The starting design was a 69-residue minibinder set against a bacterial capsular biosynthesis protein. Nothing was measured in a lab; every structure and outcome was computed.

The target: MKENYANYIYVDLDGTLCPLKGQGERYEDLPANEEVIRRLLVARKQGYQIVIHTARNMRTYQGELSRINIETAPCILEWLKKRNVPFDGLLVGKPWPGPRGYYVDDRTVRPDEFVRLDEEGIRTLLMGPEAGGI

The starting binder: QDFYYYTVYAALRSYAYKKKKQKNDPDIDEKDILSEKAAKKFKKFLRNLLKSVDNEDLRDFIIYVLNIQ

The predicted pose of the binder on its target:
Amino acid sequence: MKENYANYIYVDLDGTLCPLKGQGERYEDLPANEEVIRRLLVARKQGYQIVIHTARNMRTYQGELSRINIETAPCILEWLKKRNVPFDGLLVGKPWPGPRGYYVDDRTVRPDEFVRLDEEGIRTLLMGPEAGGI
Amino acid sequence: QDFYYYTVYAALRSYAYKKKKQKNDPDIDEKDILSEKAAKKFKKFLRNLLKSVDNEDLRDFIIYVLNIQ
Repeated sequence: MKENYANYIYVDLDGTLCPLKGQGERYEDLPANEEVIRRLLVARKQGYQIVIHTARNMRTYQGELSRINIETAPCILEWLKKRNVPFDGLLVGKPWPGPRGYYVDDRTVRPDEFVRLDEEGIRTLLMGPEAGGI
Repeated sequence: QDFYYYTVYAALRSYAYKKKKQKNDPDIDEKDILSEKAAKKFKKFLRNLLKSVDNEDLRDFIIYVLNIQ
């Protein structure tokens, strides 16, 4: 039985689609990472839905999603349109892992790997040479 | 655009809830009060969004939220 599920790429914002914001900088002025954008366009043509998943301001607002929804999400949406970032959704409220934290996950790639590898390369990286199927 | 509209709906609900709570809760913590600057910025975002949104339910909700005191 073939499944009828969409396939998603969850792509980070800060440090991935744009640089980390430095002191004195404003989020609205950050440049977009054009290499990541080009690769996302390829992925959309391959049938992926692109969802931006971000912890932006989760530290600042101590995880208060109502403030993120009102004050952060609109600014992100405006920036995404301004920079012509391809996206099908935005998901705020990603847990911030703290200053020394990180994520462990079997379905992740680094931004430089995403830019460098094609679809087969990513599948091989995530699942090994024998699992690079459709 | 399911996730895009979901994000906008979440923002609208959050704003409406905060305005209702501010109006009706005499013991509200000051940190939970939405500043006038944040409210003005959010309403400007909504007015700009109305220029491009053609979903009638979403437009109605935006207009409703813009008229909350």

The binder met the target with two helices and the loop between them. Its first helix ran from the target's strands, around Tyr8 and Leu90, to a helical stretch around Ile70. Its loop passed target Arg67, and its second helix lay across target Pro74 and Leu77. Each mutant was made from the best design so far, which I'll call the template.

## Mutant 1: L34H

Let's begin in the loop, where L34H replaced a leucine resting on target Ile70. This made for a far worse predicted binder. The histidine hydrogen-bonded to target Arg67, while binder Lys31 lost its backbone bond to that arginine and binder Lys18 lost its contacts with target Glu64 and Ile70. The new bond apparently came at the neighbours' expense.

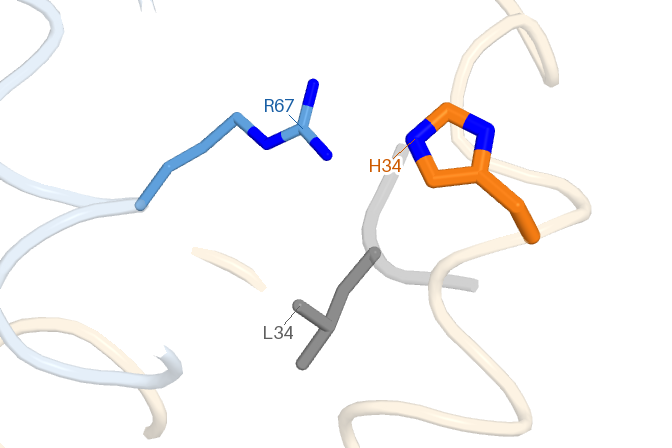
L34H is shown beside target Arg67, with the old side chain gray, the new one orange and the target blue. Here and below, any dashes link polar atoms that lie close in one sampled model; the discussion ignores those that don't recur across predictions.

## Mutant 2: T7Y, K31N

T7Y replaced a threonine hydrogen-bonded to the backbone of target Leu90, and K31N a lysine whose backbone bonded to target Arg67. Affinity was estimated to be far below the template's. The binder could not be placed reliably. Tyrosine may have been too bulky, but neither substitution was tested alone.

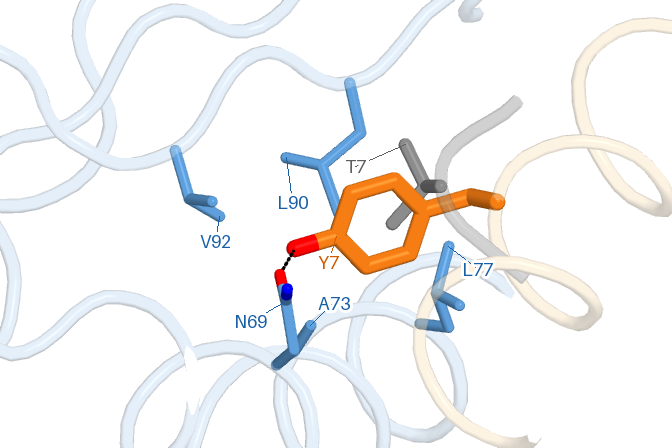
T7Y is shown with target Asn69, Leu77 and Leu90.

## Mutant 3: L34F

L34F put an aromatic ring where leucine met target Ile70. In predicted binding, the advantage went heavily to the template. Phenylalanine still reached Ile70, but binder Lys18 no longer did. Being hydrophobic seemed insufficient here; shape probably mattered too.

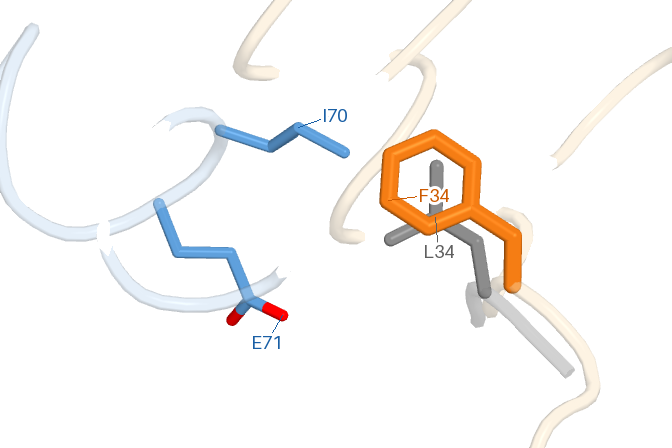
L34F is shown with target Ile70 and Glu71.

## Mutant 4: F45G

F45G removed a second-helix ring that covered target Pro74, Leu77 and Glu78. The calculation suggested much poorer binding, with no dependable pose. Glycine probably left that surface bare and loosened the helix as well.

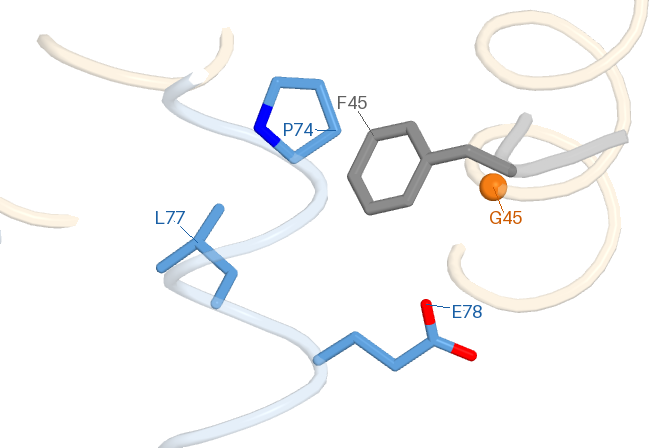
F45G is shown with target Pro74, Leu77 and Glu78.

## Mutant 5: A11M

A11M lengthened a first-helix alanine that touched only target Asn69. It made for a better predicted binder and became the template. Methionine kept that contact and reached target Ala73, Pro74 and Leu77, although binder Tyr4 let go of Leu77. The flexible, nonpolar chain likely filled space that alanine had left empty.

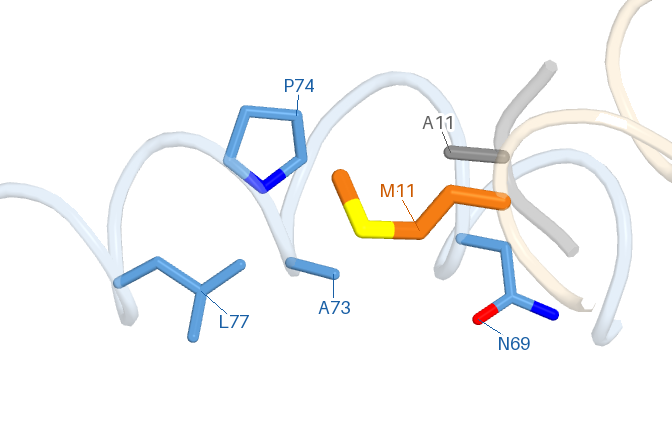
A11M is shown with target Asn69, Ala73, Pro74 and Leu77.

## Mutant 6: L34N

Back in the loop, L34N exchanged the leucine on target Ile70 for a polar amide. Estimated affinity fell far below the template's. Asparagine found no lasting partner, and binder Lys31 lost its bond to target Arg67. Leucine's fit may have been holding the loop in position.

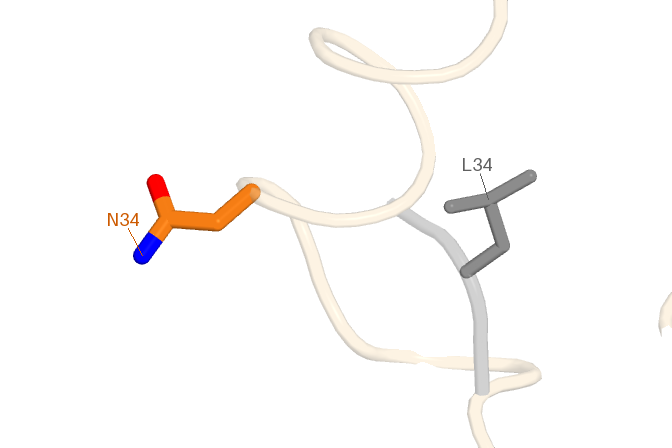
L34N is shown with no target residue near enough to draw.

## Mutant 7: F3Y, F42E

F3Y added a hydroxyl to the ring on target Tyr8, Val51 and Gly89, while F42E replaced the ring on target Ile70 and Pro74. Predicted binding strongly favored the template, and the mutant's placement was uncertain. Burying a charge against nonpolar residues is costly, so I suspect F42E, though the pair was never separated.

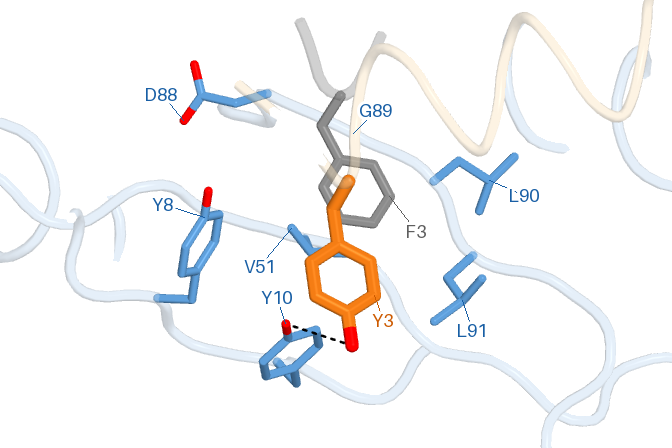
F3Y is shown with target Tyr8, Val51 and Gly89.

## Mutant 8: M11W, Y15A

M11W enlarged the methionine lying between target Asn69 and Leu77, and Y15A trimmed a tyrosine on target Ile70. Modelling suggested much poorer binding and gave no trustworthy pose. Tryptophan may have overfilled the space, alanine may have uncovered Ile70, or both.

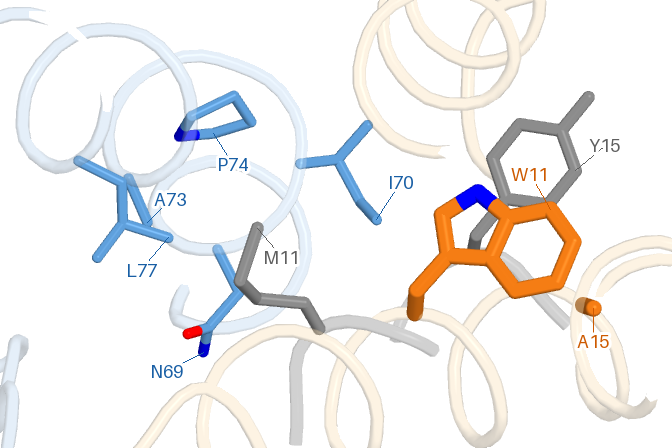
M11W and Y15A are shown with target Asn69, Ile70, Pro74 and Leu77.

## Mutant 9: A38V

A38V enlarged a second-helix alanine resting on target Glu71. Predicted binding was essentially unchanged, so the template stayed. Valine met the same glutamate and found no new partner, which may explain the tie.

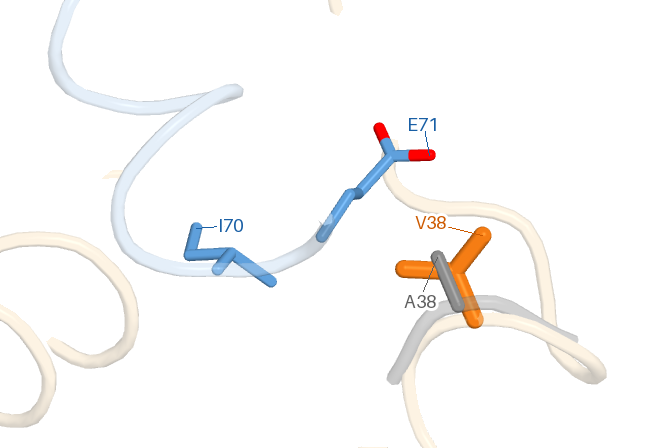
A38V is shown with target Ile70 and Glu71.

## Mutant 10: A10K, A38V

Next, that same A38V beside target Glu71 came with A10K, at an alanine that grazed target Asn69. Affinity was estimated to be higher than the template's, and both substitutions were carried forward. The lysine only brushed target Asn69 and Leu91, while binder Thr7 gained contact with target Leu77. Since valine alone had tied, lysine probably made the difference, by itself or with valine. Its faint contacts didn't explain how.

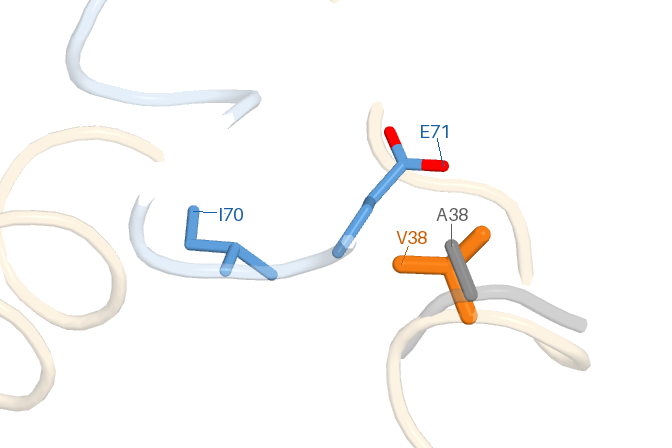
A38V is shown beside target Ile70 and Glu71.

## Mutant 11: Y6Q, M11A, L34V, S52E

M11A cut back the methionine spanning target Asn69, Ala73, Pro74 and Leu77, and L34V shortened the leucine on target Ile70. Y6Q and S52E changed residues with no stable target partner. In predicted binding, the template came out ahead. Binder Ala11 made only glancing contacts, and Gln6 and Val34 made none that lasted. Binder Glu52 formed a salt bridge with target Lys81, but the lost nonpolar contact probably outweighed it.

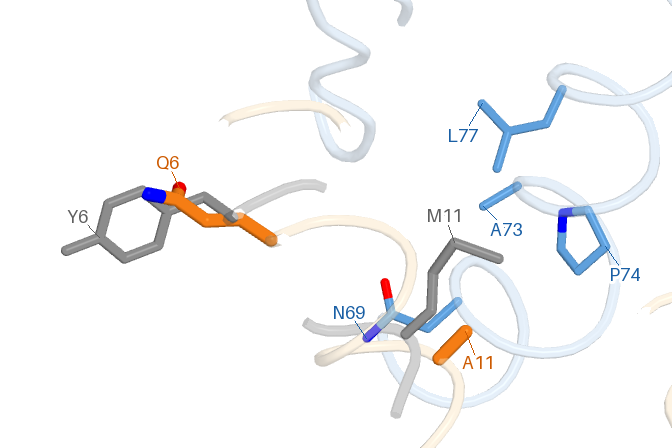
M11A and Y6Q are shown with target Asn69, Ala73, Pro74 and Leu77.

## Mutant 12: S14P

S14P replaced a first-helix serine tucked against target Ser66 and Ile70. The calculation suggested much poorer binding, and no reliable pose emerged. Proline lacks the backbone hydrogen that a helix uses for bonding, so it likely distorted this one right at the interface.

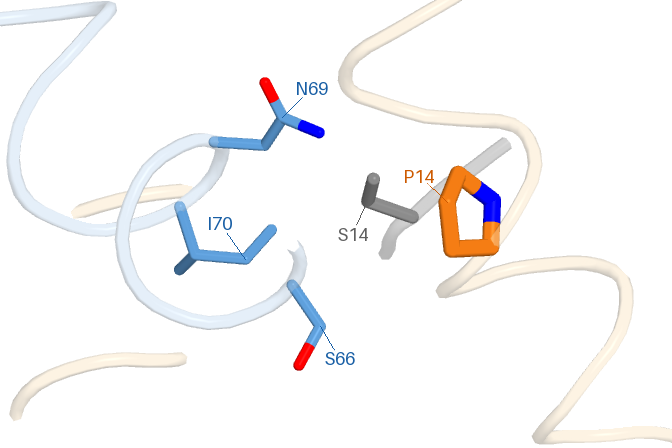
S14P is shown with target Ser66, Asn69 and Ile70.

## Mutant 13: F3L, S14P

F3L replaced the ring on the target's strands, while S14P again replaced the serine by target Ser66 and Ile70. Together they made for a far worse predicted binder, with no convincing placement. Proline alone had been enough for that, so we learned little about the leucine.

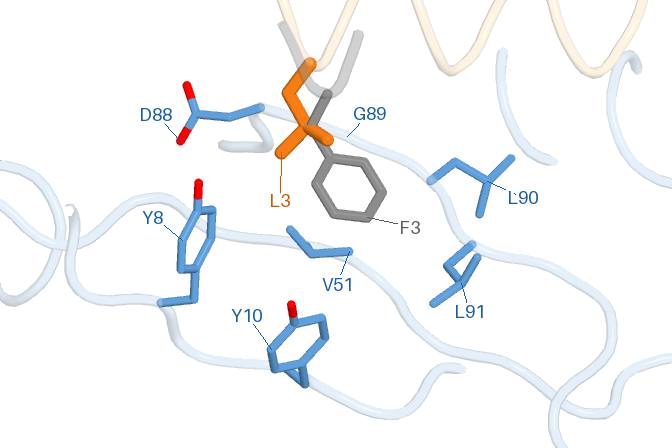
F3L is shown with target Tyr8, Val51 and Gly89.

## Mutant 14: Y4Q, K10H, K18W, F42T

Y4Q removed a ring on target Phe87, and F42T one on target Ile70 and Pro74. K10H changed the lysine skimming target Asn69 and Leu91, and K18W the lysine salt-bridged to target Glu64. Estimated affinity was far lower than the template's, and the pose was unresolved. Losing aromatic contacts and a charge pair could explain that, but no single substitution could be blamed.

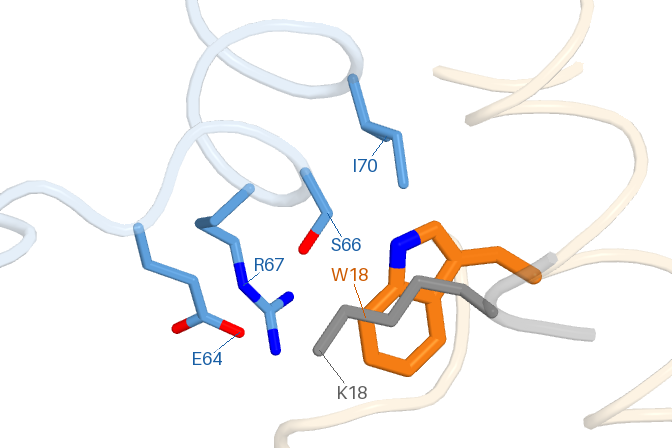
K18W is shown with target Glu64, Ser66, Arg67 and Ile70.

## Mutant 15: Q1S, F3L, Y15F, S52E

Q1S and S52E changed residues without a steady hold on the target. F3L replaced the ring on target Tyr8, Val51 and Gly89, and Y15F took the hydroxyl off the tyrosine on target Ile70. In predicted binding, the advantage went to the mutant, which became the template.

Binder Leu3 now met target Tyr8, Gln49 and Asp88, the last also grazed by binder Ser1. Binder Phe15 stayed on Ile70, binder Glu52 paired with target Lys81, and the backbone of binder Ile33 bonded to target Arg67. The salt bridge plausibly helped, but the credit belonged to the group.

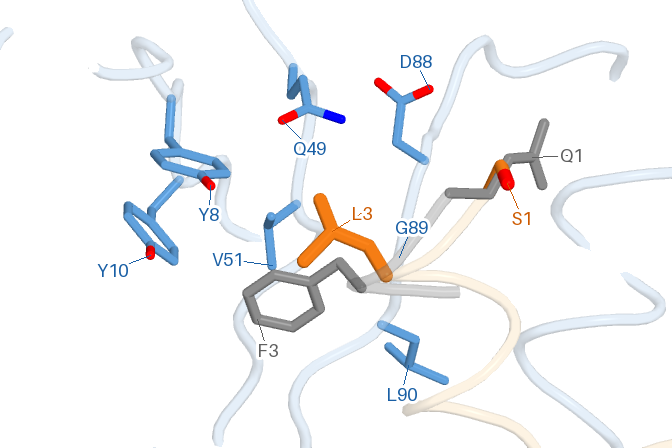
F3L and Q1S are shown with target Tyr8, Gln49 and Asp88.

## Mutant 16: V8I

V8I added a carbon to a first-helix valine with no persistent target contact. Modelling suggested about the same binding, and the template was kept. Isoleucine just reached target Leu77, probably too lightly to matter.

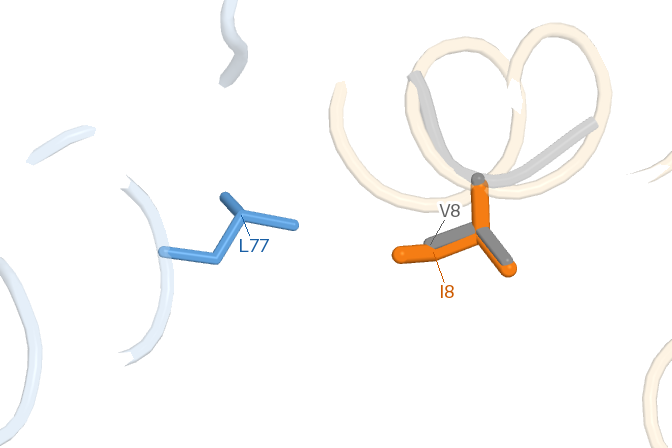
V8I is shown with target Leu77.

## Mutant 17: Y4E, L34I, E52S, I68S

Y4E replaced the tyrosine on target Phe87, L34I the leucine on target Ile70, and E52S the glutamate paired with target Lys81. I68S changed a residue with no regular target partner. The set made for a worse predicted binder and was dropped.

Binder Glu4 kept a backbone hydrogen bond with target Asp88 but lost Phe87. Binder Ile34 and Ser52 only skimmed their partners, and binder Lys31 lost its bond to target Arg67. Any of these losses could have contributed.

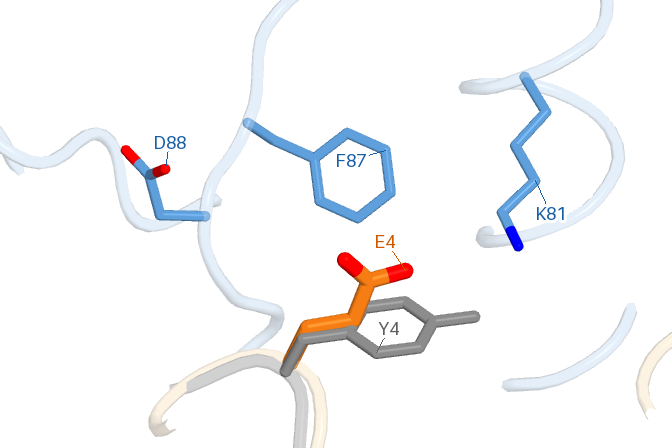
Y4E is shown with target Lys81, Phe87 and Asp88.

## What this target wants

The best design was mutant 15, which carried Q1S, F3L, A10K, A11M, Y15F, A38V and S52E and was predicted to bind far better than the start.

Its sequence: SDLYYYTVYKMLRSFAYKKKKQKNDPDIDEKDILSEKVAKKFKKFLRNLLKEVDNEDLRDFIIYVLNIQ

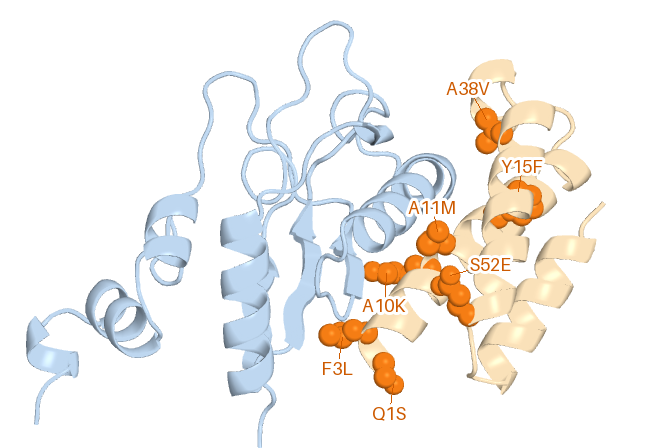
The final complex is shown with the target pale blue, the binder pale orange and the substituted side chains as orange spheres.

So what should you take away? The predictions favored nonpolar cover over target Ile70, Pro74 and Leu77, supplied by binder Met11, Phe15, Leu34, Phe42 and Phe45. Single substitutions made the clearest case for a long, flexible chain at position 11, leucine at 34 and keeping the ring at 45. Toward the target's strands, the favored binder used Leu3, an aromatic Tyr4 and a small, hydrogen-bonding Thr7.

Around that core, it paired binder Lys18 with target Glu64 and binder Glu52 with target Lys81, though neither bridge was tested alone. It also kept Lys10, a serine at 14 bonded to target Asn69, and loop backbone bonds to target Arg67. Binder positions 8 and 38 tolerated slightly larger side chains without gain.

The predictions argued against proline at 14, glycine at 45 and every replacement tried for Leu34. More tentatively, since these came in combinations, they disfavored bulky rings at 7, 11 and 18, alanine at 15, and polar replacements for the rings at 4 and 42.